# Designing a minibinder for Shewanella TusB

How does a small helical protein grip a surface that is part grease and part polar chemistry? The site on TusB, a sulfurtransferase complex subunit from Shewanella, poses that problem. One target helix presents hydrophobic Tyr79, Phe82, Val83 and Leu87 beside acidic Asp80, while the neighboring loop and strand offer hydrogen-bonding groups. A binder has to cover the first kind of surface without leaving the second short of partners.

Target sequence: MNVLHHISTSTNQDNALAVCLAYVQQDDTIVLSGDAVYPLAQGLQQHDYLHQYSVKLIENDVVARGLSEHYQNHQLISYDEFVSLTLVHKKVISW

Starting binder sequence: SSSELRELLRPYLRALARRYGKFGDKFLEEIMRIYDDEFEDLSDDELERRIREIFAKYGIDSENAAETIINFFRNLRNQ

The 79-residue binder meets this site with its first and fourth helices. Every structure and binding effect described here is computed, and none has been measured. Each variant is built from the best design so far and compared with it.

## 1. Position 64

Changing binder asparagine 64 to glutamate is predicted to destabilize the complex severely. Asn64, on helix 4, hydrogen bonds to the backbone of target Thr86, His89 and Val92 and rests against Lys91 and Val92. With glutamate, no reliable binding mode emerges. A longer, charged side chain that cannot donate hydrogen bonds probably suits this backbone poorly.

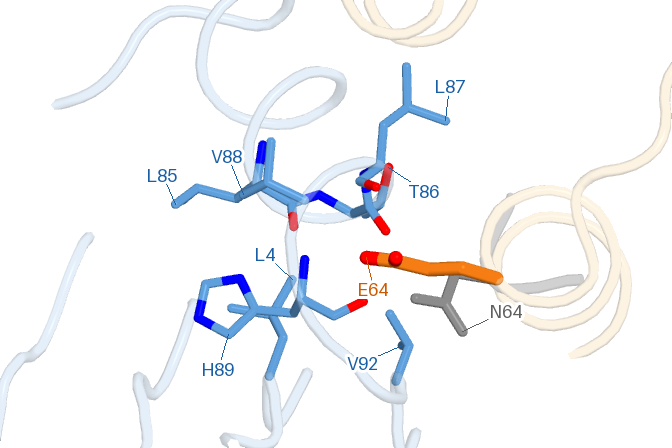
Asparagine 64 to glutamate, overlaid on the earlier pose near target Thr86, His89 and Val92, with the old side chain gray, the new one orange and target residues blue. Only one of the repeated predictions is pictured each time, with dashes for its possible hydrogen bonds; a bond that most other predictions lack is treated as absent in the text.

## 2. Positions 64, 65 and 67

This variant combines asparagine 64 to aspartate, alanine 65 to proline and glutamate 67 to lysine, and it ranks far lower. Binder Ala65 and Glu67 only graze target Leu87 and Ser94, respectively. The variant cannot be placed with confidence. Losing the amide or putting proline in a helix could be responsible, but the effects are not separated here.

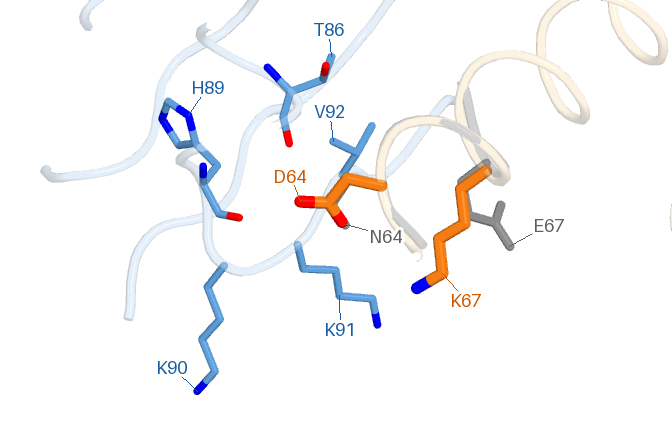
Asparagine 64 to aspartate and glutamate 67 to lysine, overlaid on the earlier pose near target Thr86, His89 and Lys91.

## 3. Position 11

With proline 11 to glycine, the binder is predicted to bind more tightly. Pro11 lies against target Tyr79, which glycine hardly reaches, and binder Asn64 loses its hydrogen bond to target Val92. These losses do not explain the gain. Perhaps removing the rigid ring lets helix 1 settle more comfortably. This becomes the best design so far.

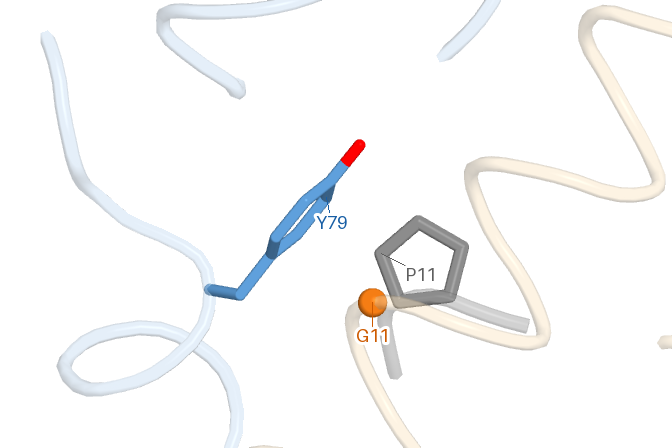
Proline 11 to glycine beside target Tyr79.

## 4. Position 64

On its own, asparagine 64 to aspartate ranks far lower. The backbone hydrogen bonds to target Thr86 and His89 give way to an uncertain pose. Aspartate is nearly the same shape as asparagine, so the likely problem is chemical: a negative oxygen replaces the NH₂ group that can donate to backbone carbonyls.

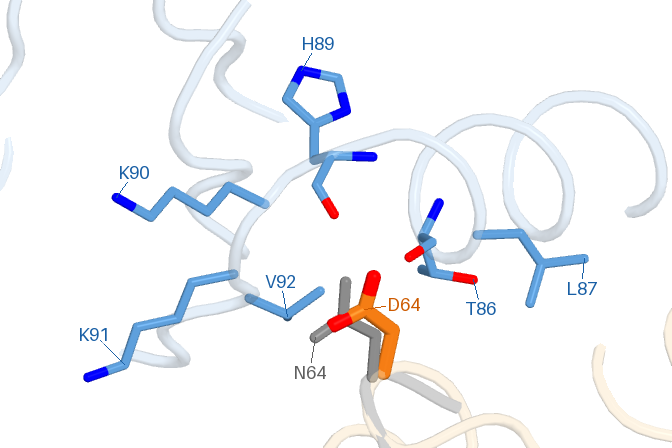
Asparagine 64 to aspartate, overlaid on the earlier pose near target Thr86, His89 and Val92.

## 5. Positions 18, 20 and 68

Together, arginine 18 to histidine, tyrosine 20 to phenylalanine and threonine 68 to isoleucine leave the ranking about unchanged. Binder position 18 gives up its salt bridge to target Asp80, and position 20 its faint touch on Leu87. Binder Ile68, however, packs against target His6, Phe82 and Val92, where threonine made only glancing contacts. Gains and losses may cancel, and the substitutions are not kept.

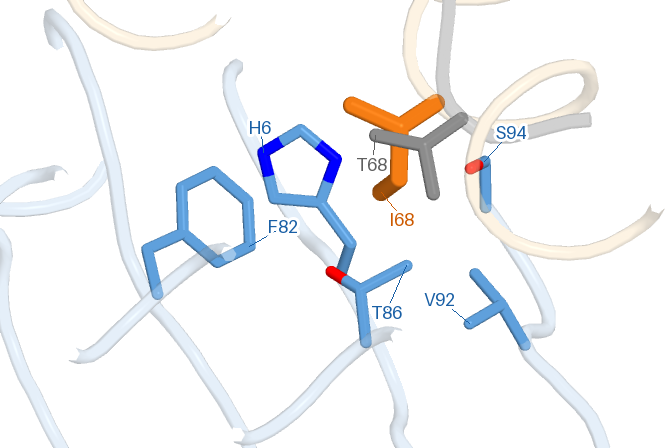
Threonine 68 to isoleucine among target His6, Phe82 and Val92.

## 6. Position 16

Shortening leucine 16 to valine is predicted to weaken binding greatly. Binder Leu16 sits against target Val83, and the valine variant has no dependable pose. Valine reaches less far and branches next to the backbone, which may spoil both the contact and the helix.

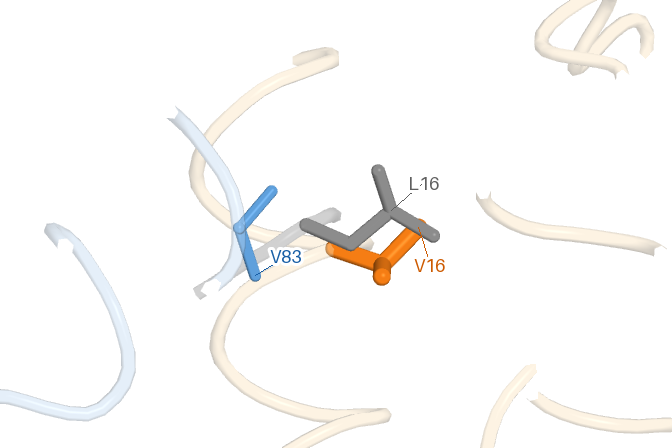
Leucine 16 to valine beside target Val83.

## 7. Position 71

Asparagine 71 to aspartate is predicted to stabilize the complex. The binder side chain still lies against target Ser94 and now also hydrogen bonds to it. A carboxylate is a good acceptor for a serine hydroxyl, which plausibly explains the gain. The variant is carried forward, even though binder Arg18 loses its salt bridge to target Asp80.

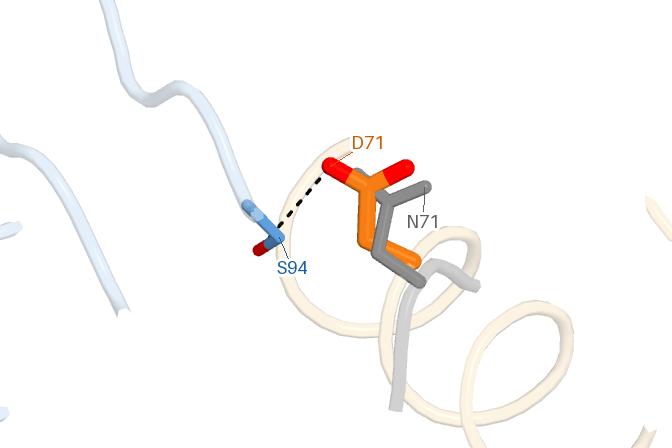
Asparagine 71 to aspartate beside target Ser94.

## 8. Position 8

The leucine 8 to valine variant ranks much lower. Binder Leu8 nestles among target Ile58, Tyr79 and Phe82, whereas valine only brushes His6, Ser33 and Tyr79. The shorter side chain apparently leaves this hydrophobic patch underfilled, and the return of the salt bridge from binder Arg18 to target Asp80 does not make up for it.

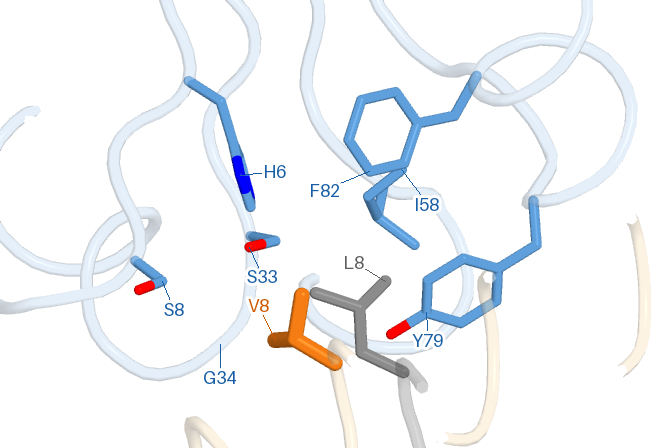
Leucine 8 to valine near target Ile58, Tyr79 and Phe82.

## 9. Position 16

Swapping leucine 16 to isoleucine is predicted to destabilize the complex sharply. Leucine's packing on target Val83 is replaced by no trustworthy arrangement. The two side chains are isomers, so shape seems to matter more than size here: like valine, isoleucine branches close to the backbone.

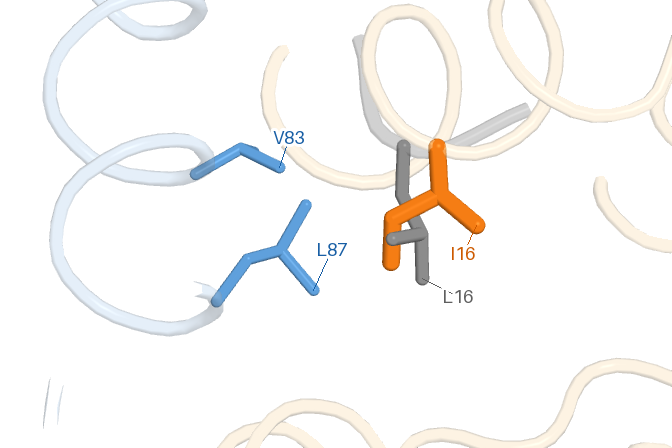
Leucine 16 to isoleucine near target Val83 and Leu87.

## 10. Position 19

After arginine 19 to asparagine, the binder is predicted to bind far more weakly. Arg19 forms a salt bridge with target Asp80, hydrogen bonds to that residue's backbone and to Ser84, and lies along Val83 and Ser84. The variant finds no settled pose, probably because asparagine has neither the reach nor the charge for these jobs.

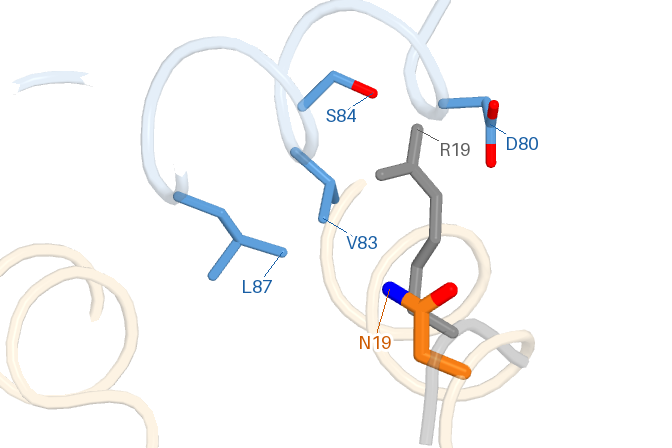
Arginine 19 to asparagine, overlaid on the earlier pose near target Asp80, Val83 and Ser84.

## 11. Positions 7, 11 and 19

Combining glutamate 7 to valine, glycine 11 to leucine and arginine 19 to isoleucine ranks far lower. Binder Glu7 and Gly11 only skim target Tyr79, while Arg19 holds Asp80 and Ser84. The variant's placement is unreliable. Losing arginine is a plausible cause, given variant 10, but the other substitutions may contribute.

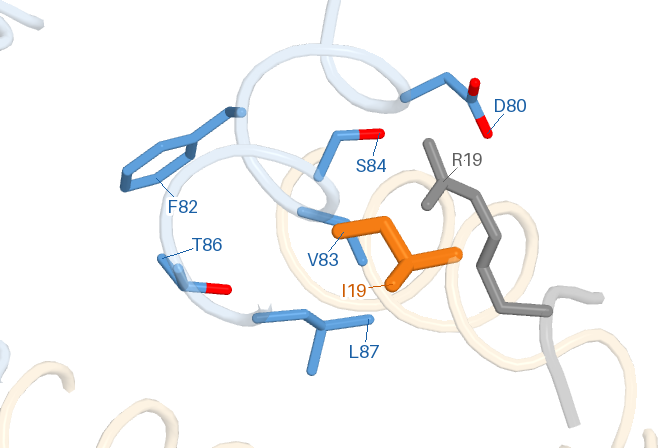
Arginine 19 to isoleucine, overlaid on the earlier pose near target Asp80, Val83 and Ser84.

## 12. Position 15

A large predicted loss of stability follows from alanine 15 to serine. The binder's methyl group tucks against target Tyr79, Asp80 and Val83, and with serine no convincing complex forms. This snug spot may have no room or good partner for a hydroxyl.

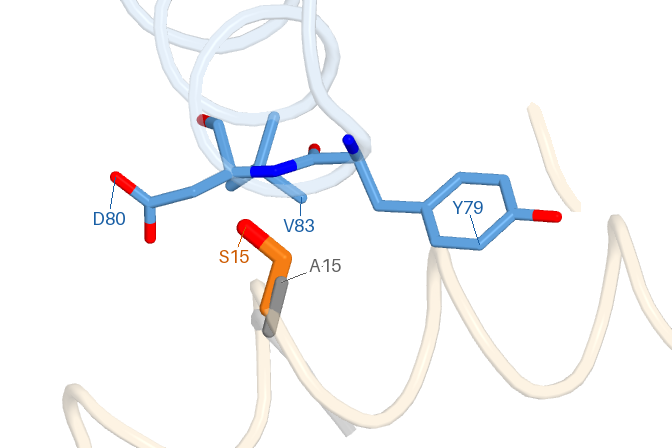
Alanine 15 to serine, overlaid on the earlier pose near target Tyr79, Asp80 and Val83.

## 13. Position 7

Glutamate 7 to asparagine ranks about level with the best design so far. Both side chains just graze target Tyr79, so the charge at this edge of helix 1 seems to matter little. The substitution is not adopted here.

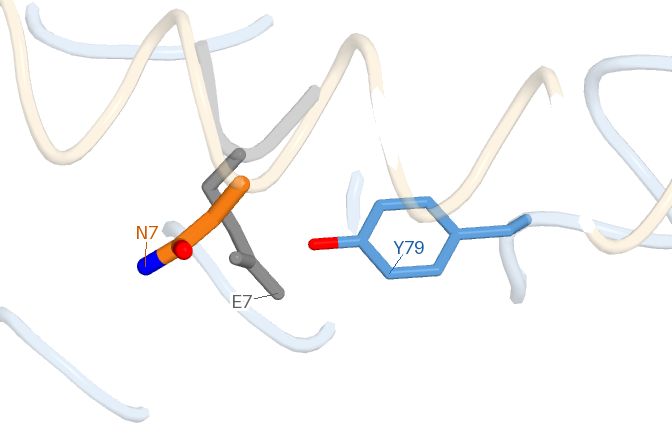
Glutamate 7 to asparagine beside target Tyr79.

## 14. Positions 8, 15 and 65

Leucine 8 to threonine, alanine 15 to proline and alanine 65 to leucine are together predicted to weaken binding drastically. Binder Leu8 and Ala15 both pack around target Tyr79, while Ala65 scarcely meets Leu87. No clear pose remains. Threonine could underfill the hydrophobic patch and proline could distort helix 1, though no single substitution can be blamed.

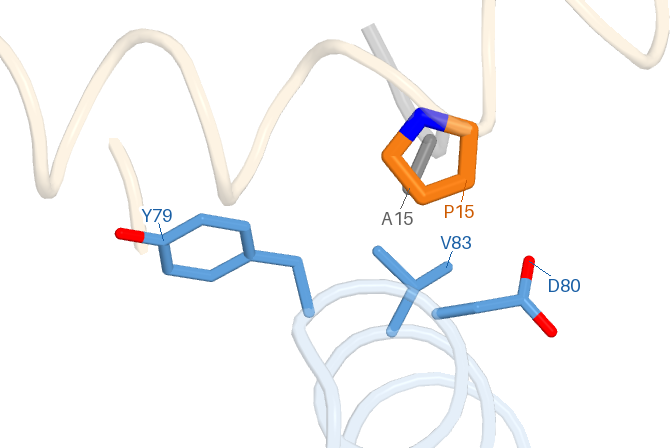
Alanine 15 to proline, overlaid on the earlier pose near target Tyr79, Asp80 and Val83.

## 15. Position 64

Lengthening asparagine 64 to glutamine ranks far lower. The binder keeps an amide, yet the pose that brought it to the backbone of target Thr86 and His89 is no longer dependable. Taken with the aspartate and glutamate variants, this suggests that the site needs both a neutral amide and asparagine's shorter reach.

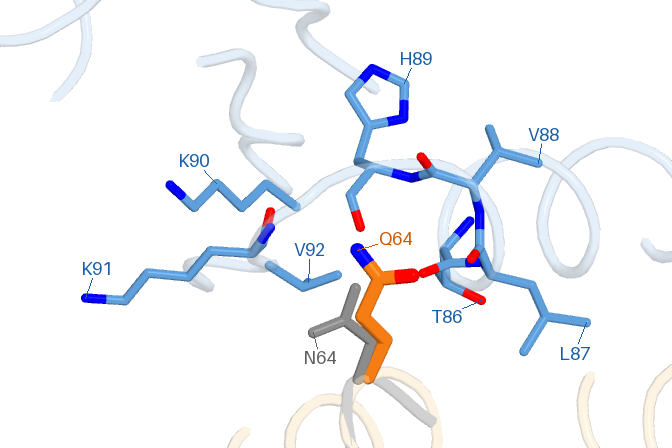
Asparagine 64 to glutamine, overlaid on the earlier pose near target Thr86, His89 and Val92.

## 16. Position 4

Trimming glutamate 4 to aspartate is predicted to stabilize the complex. The binder residue keeps its salt bridge with target Arg65 and now packs against Gly34. It also sits near the like charge of target Asp61, in addition to Asp35, and binder Asn64 and Asp71 lose some packing. A closer fit at Gly34 may outweigh these costs, though the contacts are mixed. This is the new best design so far.

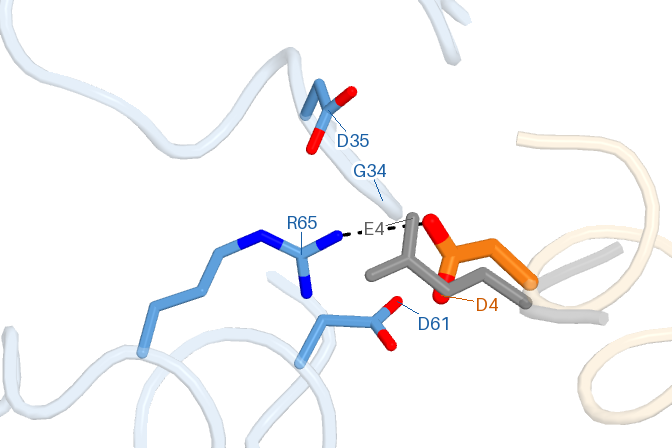
Glutamate 4 to aspartate among target Gly34, Asp35, Asp61 and Arg65.

## 17. Position 16

Enlarging leucine 16 to tryptophan ranks much lower. The ring touches target Leu87 as well as Val83, and binder Phe72 gains contact with target Phe82, but binder Arg19 stops packing on target Ser84. The contacts do not readily account for so large a drop. As with valine and isoleucine, the shape may simply fit less well than leucine's.

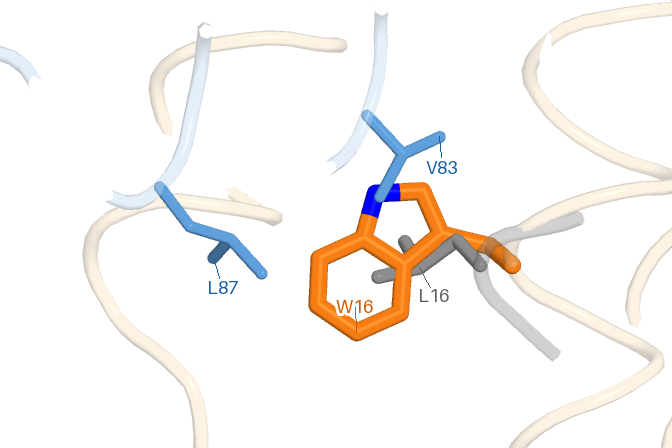
Leucine 16 to tryptophan near target Val83 and Leu87.

## 18. Positions 7, 10 and 75

With glutamate 7 to asparagine, arginine 10 to isoleucine and asparagine 75 to alanine, the binder is predicted to bind more tightly. Binder Asn7 lightly touches target Asn60 and Tyr79, position 10 has no lasting contact before or after, and position 75 loses its packing on target Ser94. Elsewhere, binder Asn64 and Asp71 regain their packing, while Arg19 loses some.

The benefit may be indirect, perhaps through better-seated helices. The position 7 substitution was neutral alone in an earlier design, and the other two are not isolated. All three are kept.

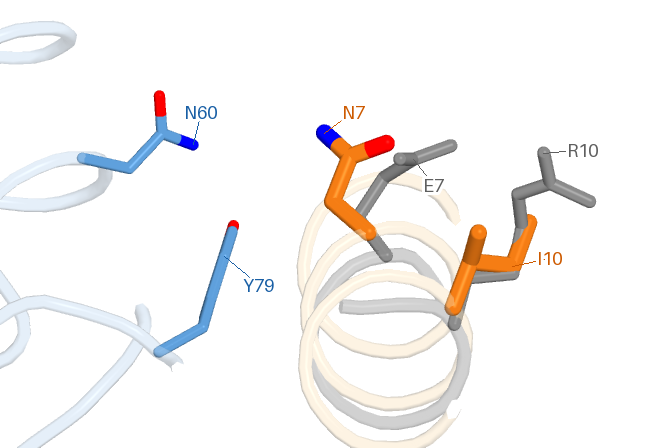
Glutamate 7 to asparagine and arginine 10 to isoleucine near target Asn60 and Tyr79.

## What this target favors

Variant 18 is the best design overall, ranking far higher than the start, with a confidently predicted interface. It carries Asp4, Asn7, Ile10, Gly11, Asp71 and Ala75.

Final binder sequence: SSSDLRNLLIGYLRALARRYGKFGDKFLEEIMRIYDDEFEDLSDDELERRIREIFAKYGIDSENAAETIIDFFRALRNQ

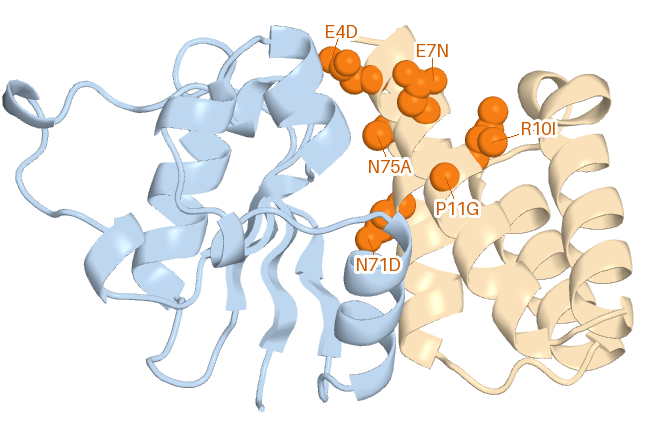
The final complex, with the target pale blue, the binder pale orange and side chains that differ from the start as orange spheres.

On binder helix 1, the predictions favor closely fitted nonpolar side chains: Leu8 against target Ile58, Tyr79 and Phe82, little Ala15 against Tyr79 and Asp80, and Leu16 against Val83. Glycine is preferred to proline at position 11. Binder Tyr12 and Phe72 add aromatic packing around target Phe82, though neither was varied.

The favored polar residues are just as specific. Binder Arg19 supplies a long, positive partner for target Asp80, and Asn64 a short amide for the backbone of Thr86 and His89. Aspartate suits binder position 71, facing target Ser94, and position 4, facing target Gly34 and Arg65.

The predictions argue against shortening binder Leu8, reshaping Leu16, adding a hydroxyl at position 15, removing Arg19, or giving position 64 a negative charge or extra length.